# Mutations in a nanobody designed against phosphopantetheine adenylyltransferase

The target is bacterial phosphopantetheine adenylyltransferase, an enzyme of coenzyme A biosynthesis.

Target sequence: MTSVIYPGTFDPITNGHLDIIERSAVIFPRVLVAVANSPSKKPLFSLEERVELVRQSVVHLSNVEVFGFSDLLANVIKQHNISAIIRGVRTTTDFEYELQLAALNRLLTKGVDSLFFPPAEKWAFVSSTIVREIYLHGGDVAELVPVPVFNALKAR

The binder is a 123-residue nanobody (VHH) that starts from this sequence: EVQLLESGGGEVQPGGSLRLSCAASGFTYPPDAMSWYRQAPGKQREWVSTISLFGVTSYAESVKGRFTISRDNAKNTLYLQMSSLRAEDTAVYYCATYTPNPRYPFSDDKVYWGQGTLVTVKP

Here is the predicted structure of the unmutated complex.
């Protein structure tokens, strides 16, 4: 069974992330969304909150699993017998960096390749950072995030 | 070196119009998104509007129907057309840009800010 992993911090998960997860779930029989421990000194949501928000956002997808991790991604890939790494790409992504990262991951995982997904054009700008900036400055992010995330932001 | 330079601010009568510009330089690629924020005296900075590289726009409720955001990707310039201006629109207006951070591109963008341009709507 082909399994792919989509790693990220997801603070919070956005409709850009969800678009990539949904498209991956159509193509692959098993998608693991791996929520990374944040290096940020002030994350908006804790690791446990981020994992739960991702789970709630993907309940409609039967072949998606969600978990948090703090280990090296290569170890997580080996532990879960992963076939490929999903990377979201945007029009301003530093592609030389992405190629170097893919090569390093291939070396560390004994040949696991990276697959690159651009989001739909309407979601291409949507990142956790822009969501956090708009929210913290009094803006409405309801159209940028899944409903569970919007509800969590409103309850803060 | 990234630089954002706002212009077009000034004094205007209630009901008047102004057009703000933000010239962005130092980017290898056009920013994925650009925004206007504003800060009135004694108040916290608030979000006004955002436009994506592909022209997807969003607005704060307080400015819908009166403000129009646009960008010229060839000139790497952001605009805000403001009309039906009110006293509450008096603020310093700031340009912001968002670009991917390589580690997790959709999670941790780099944010750059301009120095601001003052808009004053006379009583």
């Amino acid at each position: 069974m082909t399994s792919v992993i989509y790693p990220g911090t997801f603070d919070p998960i956005t409709n850009g992330h969800l678009d990539i997860i949904e498209r991956s779930a159509v193509i692959f029989p098993r998608v693991l969304v791996a929520v990374a421990n944040s290096p940020s000194k002030k994350p908006l949501f804790s690791l446990e909150e981020r994992v739960e928000l991702v789970r709630q956002s993907v309940v409609h997808l039967s072949n998606v699993e969600v978990f948090g991790f703090s280990d090296l991604l290569a170890n997580v890939i080996k532990q879960h017998n992963i076939s490929a790494i999903i990377r979201g790409v945007r029009t301003t992504t530093d592609f030389e960096y992405e190629l170097q990262l893919a090569a390093l991951n291939r070396l560390l995982t004994k040949g696991v390749d990276s697959l690159f997904f651009p989001p739909a054009e309407k979601w291409a700008f949507v990142s956790s950072t822009i969501v956090r900036e708009i929210y913290l400055h009094g803006g409405d992010v309801a159209e940028l995030v899944p409903v569970p995330v919007f509800n969590a932001l409103k309850a803060r | 070196e990234v630089q954002l330079l706002e212009s077009g601010g000034g004094e205007v009568q209630p009901g008047g119009s102004l057009r703000l510009s933000c010239a962005a330089s130092g980017f290898t690629y056009p920013p994925d998104a650009m925004s206007w924020y504003r800060q009135a005296p004694g108040k916290q900075r608030e979000w006004v509007s955002t436009i994506s590289l592909f022209g997807v726009t969003s607005y704060a409720e307080s400015v819908k129907g009166r403000f129009t955001i646009s960008r010229d990707n060839a000139k790497n310039t952001l605009y805000l057309q403001m009309s039906s201006l009110r006293a509450e629109d008096t603020a310093v207006y700031y340009c912001a840009t968002y670009t991917p951070n390589p580690r997790y591109p959709f999670s941790d963008d780099k944010v750059y800010w301009g120095q601001g341009t003052l808009v004053t709507v006379k009583p």

The site on the target includes loop residues Thr9, Arg90, Thr92, Phe125 and Ser127, and a helical stretch from Thr129 to His137. Numbering is sequential along each chain and follows no antibody scheme. All structures and binding outcomes here are computed, and none is measured.

## P30H, P31L and D108L

The first candidate replaces two CDR1 prolines that only graze target Thr92, along with CDR3 Asp108, which forms a salt bridge with target Arg132. These mutations yield a binder predicted to grip the target far less firmly than the starting design. No reliable binding geometry emerges. A loosened loop or the lost charge pair could be responsible, but their effects cannot be separated.

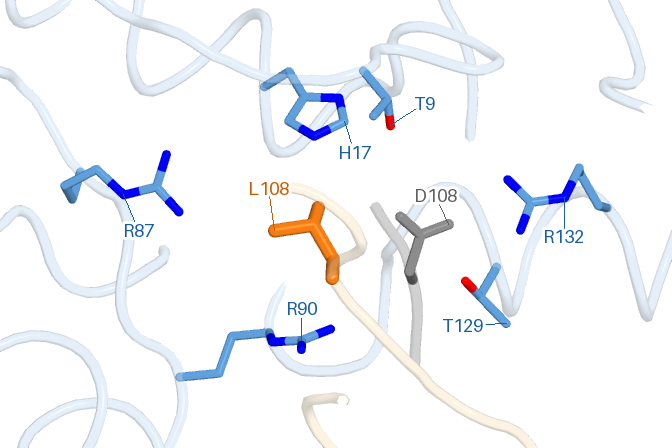
D108L is shown near target Arg90, Thr129 and Arg132, with the old side chain gray, the new one orange and target residues blue. Dashes in these pictures mark polar contacts in a single prediction; the description keeps to bonds found in a majority of the models.

## R103I

In the starting design, CDR3 Arg103 hydrogen-bonds through its backbone to target Arg87. Predicted affinity declines with R103I. Ile103 makes no lasting contact, and binder Phe106 loses its packing against target Val89 and Pro119. The β-branched side chain may alter the loop's conformation and so disturb nearby residues.

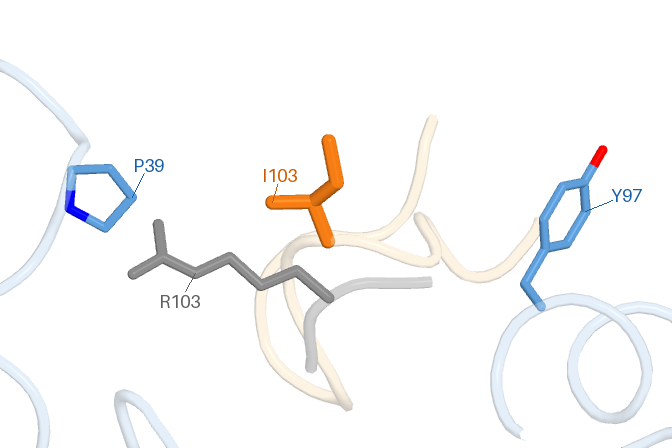
R103I is shown with target Pro39 and Tyr97.

## A33V

CDR1 Ala33 rests against target Phe125. The A33V form of the binder is expected to grip less tightly than the starting design. Val33 keeps that contact and also reaches target Ile130, while binder Phe54 loses target Ala124. The added bulk may nudge the neighboring CDR2 out of place.

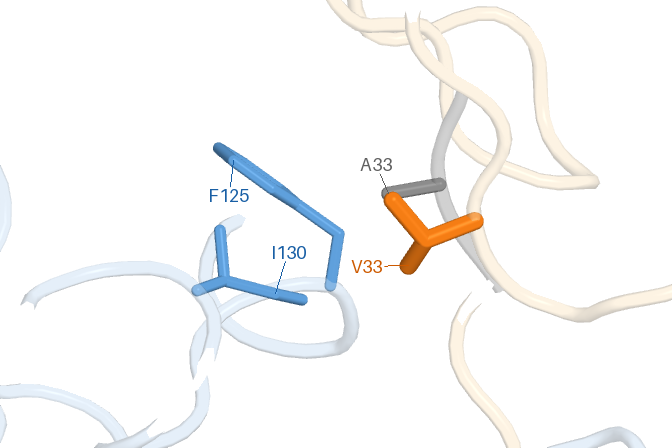
A33V is shown with target Phe125 and Ile130.

## F106Y

CDR3 Phe106 sits among target His17, Ile20, Gly88, Val89, Arg90 and Pro119, and its backbone hydrogen-bonds to target His17 and Ser128. Per the model, binding after F106Y moves neither clearly up nor down, so the starting design stays. Tyr106 keeps the backbone bonds and gains a hydrogen bond to the Val89 backbone, but no longer packs against Ile20, Val89 or Pro119. The polar gain may offset the nonpolar loss.

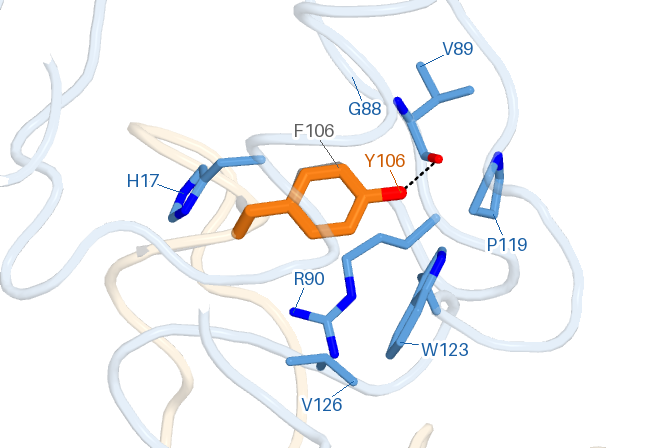
F106Y is shown with target His17, Gly88, Val89, Arg90 and Pro119.

## P102L

CDR3 Pro102 lies against target Tyr97 and hydrogen-bonds through its backbone to target Arg87. Put simply, P102L is predicted to make the binder stick far less tightly than the starting design. The candidate cannot be placed reliably on the target. Proline restricts backbone rotation, so it may be needed here to hold CDR3 in shape.

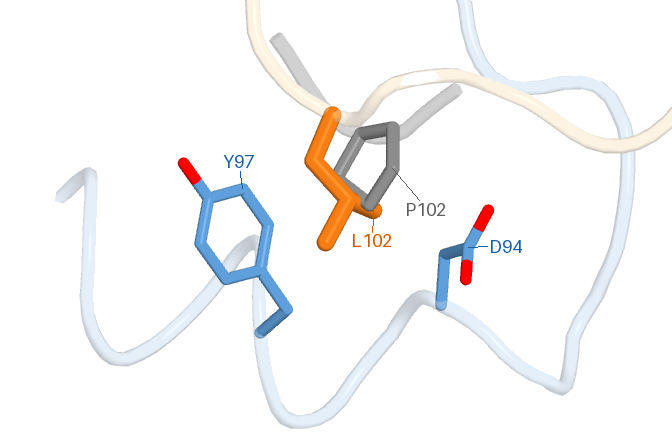
P102L is shown with target Asp94 and Tyr97.

## F54D, V56T and S107G

In CDR2, Phe54 touches target Thr91, Glu121 and Ala124, and Val56 touches target Phe125. CDR3 Ser107 hydrogen-bonds to target Thr9, His17 and Thr129. Per the model, mutating them together probably lowers affinity sharply from the starting design. No dependable pose results. Aspartate might repel Glu121, threonine is more polar than valine, and glycine lacks serine's hydroxyl, but no one mutation can be singled out.

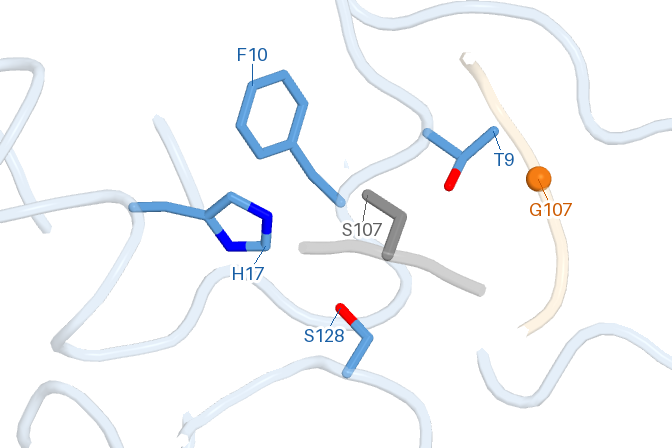
S107G is laid onto the earlier design's pose, with target Thr9, Phe10, His17 and Ser128.

## A33L

This candidate places leucine at binder position 33, where alanine meets target Phe125. A33L yields a binder predicted to grip far less firmly than the starting design. Its placement is too uncertain to define contacts. The worsening from alanine through valine to leucine suggests that this position has little spare room.

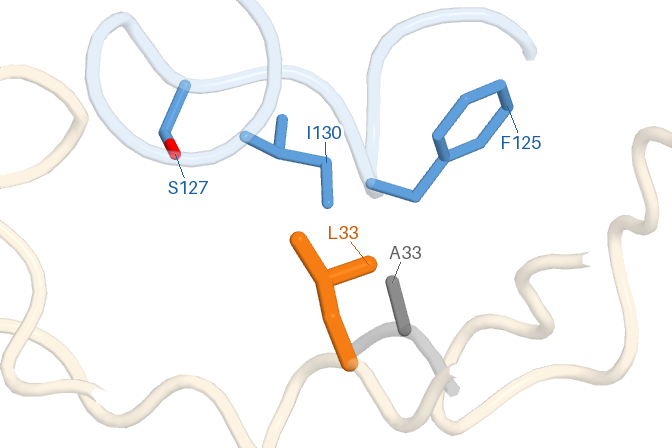
A33L is shown with target Phe125, Ser127 and Ile130.

## F54G

F54G removes the CDR2 side chain that lies against target Thr91, Glu121 and Ala124. Predicted affinity improves over the starting design, and this candidate becomes the best design so far. Gly54 only brushes Glu121, so the contacts do not explain the gain. Glycine may relieve crowding or allow a more favorable turn in the loop.

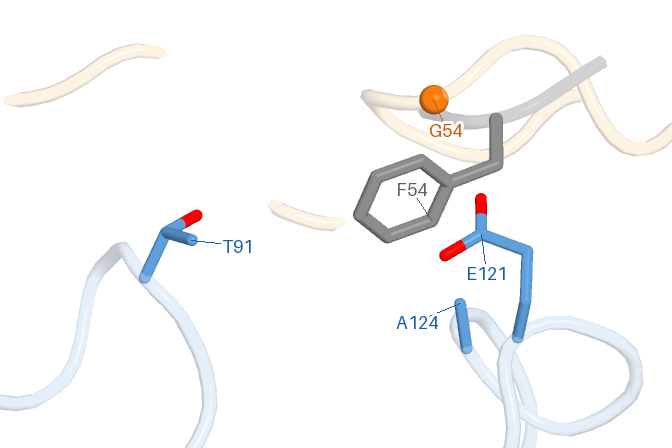
F54G is shown with target Thr91, Glu121 and Ala124.

## D32Y

In the F54G design, CDR1 Asp32 sits against target Arg90 and Thr92, with a salt bridge to the first and a hydrogen bond to the second. The D32Y form is predicted to grip more tightly and becomes the best design so far.

Tyr32 contacts target Arg90, Thr91, Ser127 and Ile130, and hydrogen-bonds to Ser127. The pose shifts: binder Tyr29 gains packing and a hydrogen bond with target Glu96, and binder Ser58 meets target Phe125. In CDR3, Pro100 and Tyr104 lose their packing against target Arg90 and Pro7, respectively, and Arg103 loses its bond to target Arg87. The new interactions appear to outweigh these losses and the missing salt bridge.

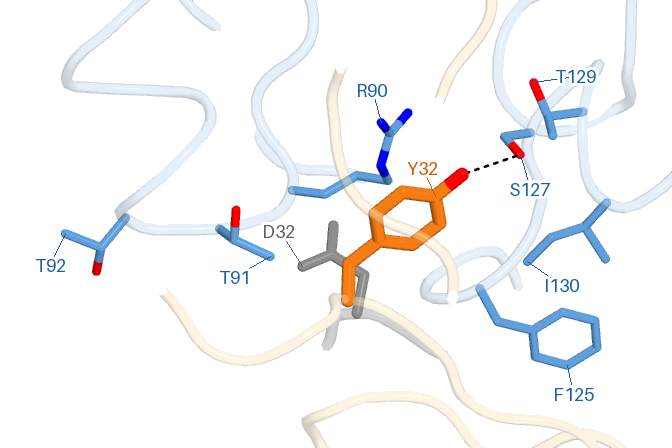
D32Y is shown with target Arg90, Thr91, Thr92, Ser127 and Ile130.

## D108E

With F54G and D32Y in place, CDR3 Asp108 still pairs with target Arg132. Modelled binding after D108E stays about level, and the mutation is not kept. Glu108 forms the same salt bridge, which suggests that this pairing tolerates an extra methylene group.

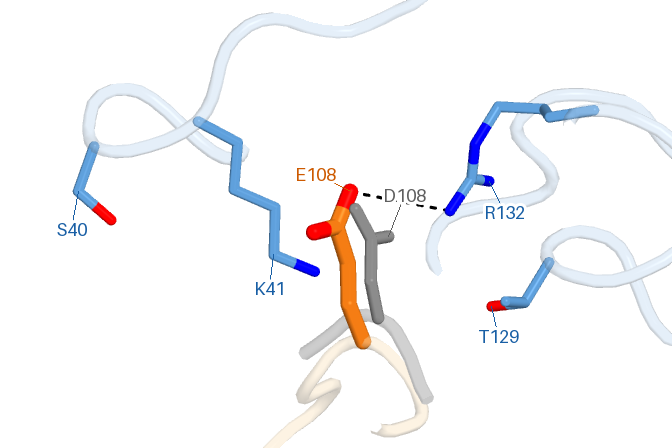
D108E is shown with target Ser40, Lys41, Thr129 and Arg132.

## Y32D, S58L and Y104S

This candidate reverts binder Tyr32, which touches target Arg90, Thr91, Ser127 and Ile130. It also replaces CDR2 Ser58, which meets target Phe125, and CDR3 Tyr104, which now only grazes target Tyr97. Put simply, the combination is expected to make the binder stick more tightly, and it becomes the best design so far.

Asp32 recovers its bonds to target Arg90 and Thr92, Leu58 spans target Phe125 and Leu144, and Ser104 has no persistent contact. Binder Trp47 gains packing with target His137, as does binder Pro100 with Arg90 and Thr92, while binder Tyr29 loses target Thr93 and Glu96. Leucine plausibly suits its nonpolar neighbors, but its contribution is not isolated. Because tyrosine earlier outperformed aspartate at position 32, the reversion need not be a benefit in itself.

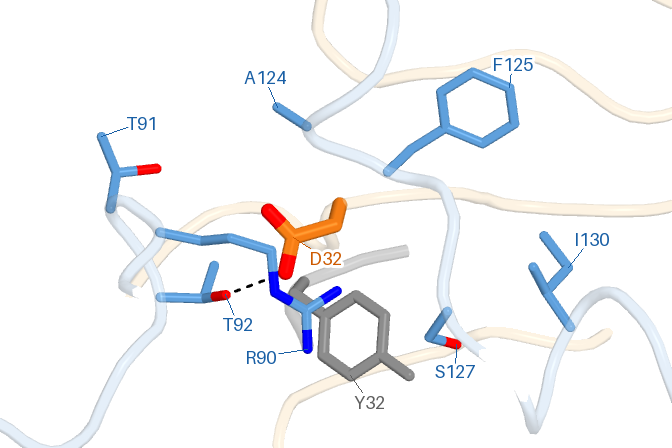
Y32D is shown with target Arg90, Thr91, Thr92, Ser127 and Ile130.

## D32P, T99V and K110P

Binder Asp32 again bonds to target Arg90 and Thr92, whereas CDR3 Thr99 and Lys110 have no stable target partners. Mutating all three yields a binder predicted to grip less firmly than the best design so far. Pro32 touches target Phe125 instead, and Val99 and Pro110 remain unengaged. Binder Pro100 loses Thr92, and binder Pro105 loses its backbone bond to target Arg87. Removing the aspartate's bonds is a plausible cost, though the CDR3 mutations could also distort their loop.

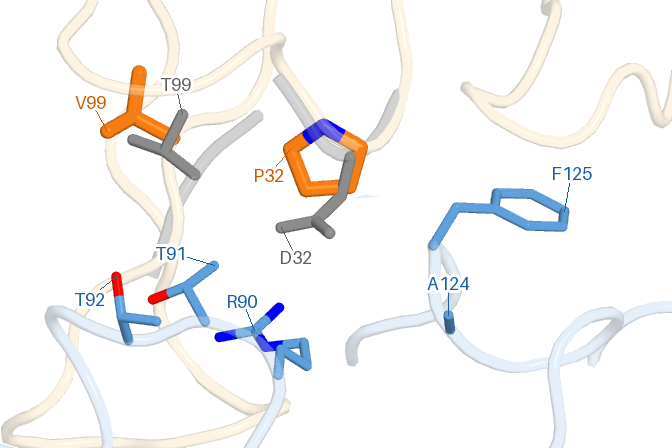
D32P and T99V are shown with target Arg90, Thr92 and Phe125.

## V56E, T99R and D109Y

Binder Val56 rests on target Phe125, and binder Thr99 has no regular contact. CDR3 Asp109 forms a salt bridge with target Arg90, hydrogen-bonds to target Ser127, and holds target Thr129 through packing and a backbone bond. With the three mutations, predicted affinity declines from the best design so far.

Glu56 merely skims target Lys122 and Phe125, and Arg99 finds no steady partner. Tyr109 touches the same residues as the aspartate but keeps only the backbone bond among its polar interactions. Binder Asp32 also loses its salt bridge to Arg90, and binder Tyr29 and Pro100 lose some packing. New contacts from binder Asp32 to the target Thr92 backbone and from binder Leu53 to target Thr91 apparently do not compensate. Lost charge pairing and poorer cover of Phe125 may both contribute.

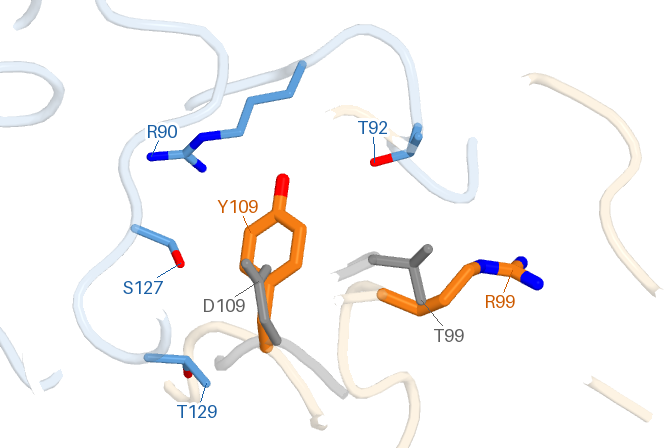
D109Y and T99R are shown with target Arg90, Thr92, Ser127 and Thr129.

## P105L

CDR3 Pro105 hydrogen-bonds through its backbone to target Arg87. The P105L form is predicted to grip about as tightly as the best design so far and is not carried forward. Leu105 retains the bond and adds contact with target Leu101. That packing may be too minor to matter, or may be offset by a more flexible loop.

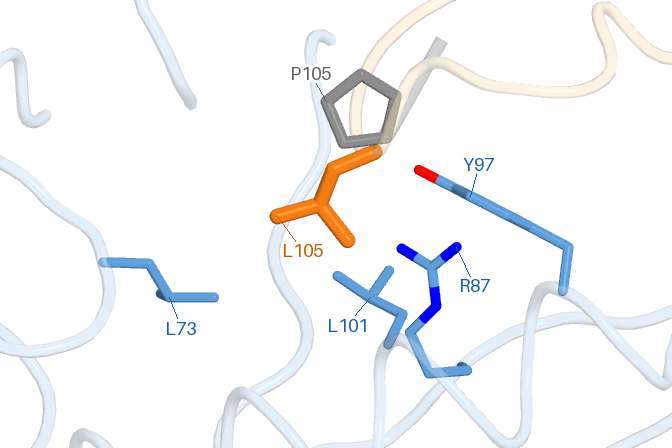
P105L is shown with target Leu73, Arg87, Tyr97 and Leu101.

## F106L

CDR3 Phe106 has moved from its starting location and now lies against target Pro7, Gly8, Thr9, Ala36 and Phe69. Per the model, binding after F106L moves neither up nor down appreciably, and the best design so far stands. Leu106 keeps Gly8, Thr9 and Ala36 but gives up Pro7 and Phe69, suggesting that a smaller hydrophobic side chain is sufficient.

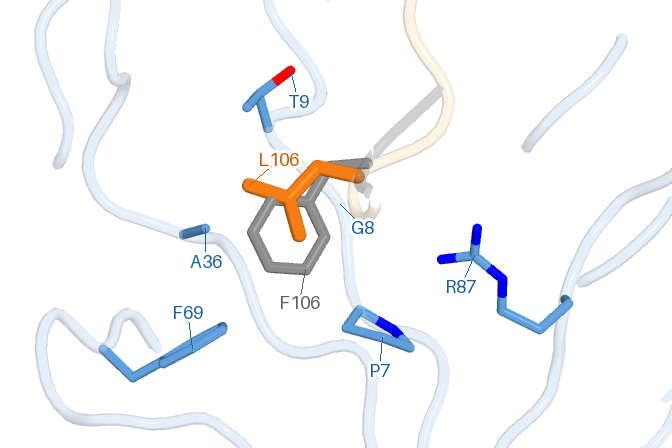
F106L is shown with target Pro7, Gly8, Thr9, Ala36 and Phe69.

## The resulting design

The overall best design comes from the Y32D, S58L and Y104S candidate: EVQLLESGGGEVQPGGSLRLSCAASGFTYPPDAMSWYRQAPGKQREWVSTISLGGVTLYAESVKGRFTISRDNAKNTLYLQMSSLRAEDTAVYYCATYTPNPRSPFSDDKVYWGQGTLVTVKP

With position 32 back to aspartate, it differs from the start by F54G, S58L and Y104S. Its predicted binding is far better than that of the starting design, and its interface is modelled with confidence.

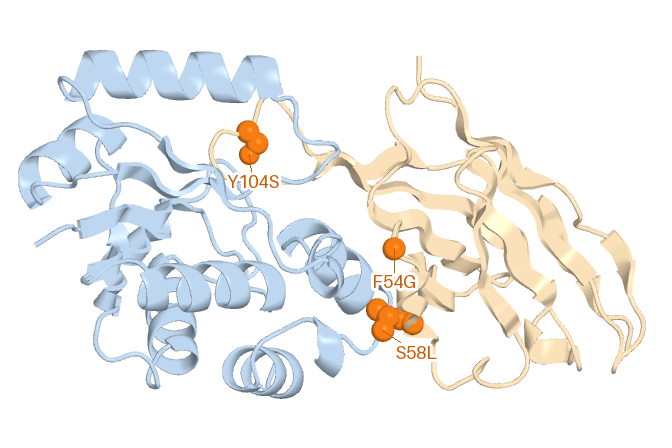
The final complex is shown with the target pale blue, the binder pale orange and side chains that differ from the start as orange spheres.

## What the predictions favor

The predictions favor a binder that offers acidic partners to target Arg90 and nonpolar cover to target Phe125. Binder Asp32 and Asp109 pair with the arginine while hydrogen-bonding to target Thr92 and Ser127, respectively, and tyrosine is a workable alternative at position 32 in a shifted pose. Binder Ala33, Ser52, Val56 and Leu58 surround Phe125. Framework residues Tyr37, Arg45, Trp47 and Trp113 gather around target His137, and CDR3 Tyr98 meets target Ile130 and Glu133, although no candidate tests these binder positions.

Small side chains are favored at two binder positions: alanine at 33 and glycine at 54. In CDR3, Pro102 and Arg103 are preferred to the replacements tried in the starting design. Leucine at 105, tyrosine or leucine at 106 and glutamate at 108 are tolerated where tested, without predicted gain.

The clearest things to avoid are added bulk at position 33 and leucine at 102. Replacing binder Pro30 and Pro31, making position 56 polar, and introducing Pro32, Gly107, Leu108 or Tyr109 also accompany weaker predicted binding, but each is tested only alongside other mutations, so its individual cost remains uncertain.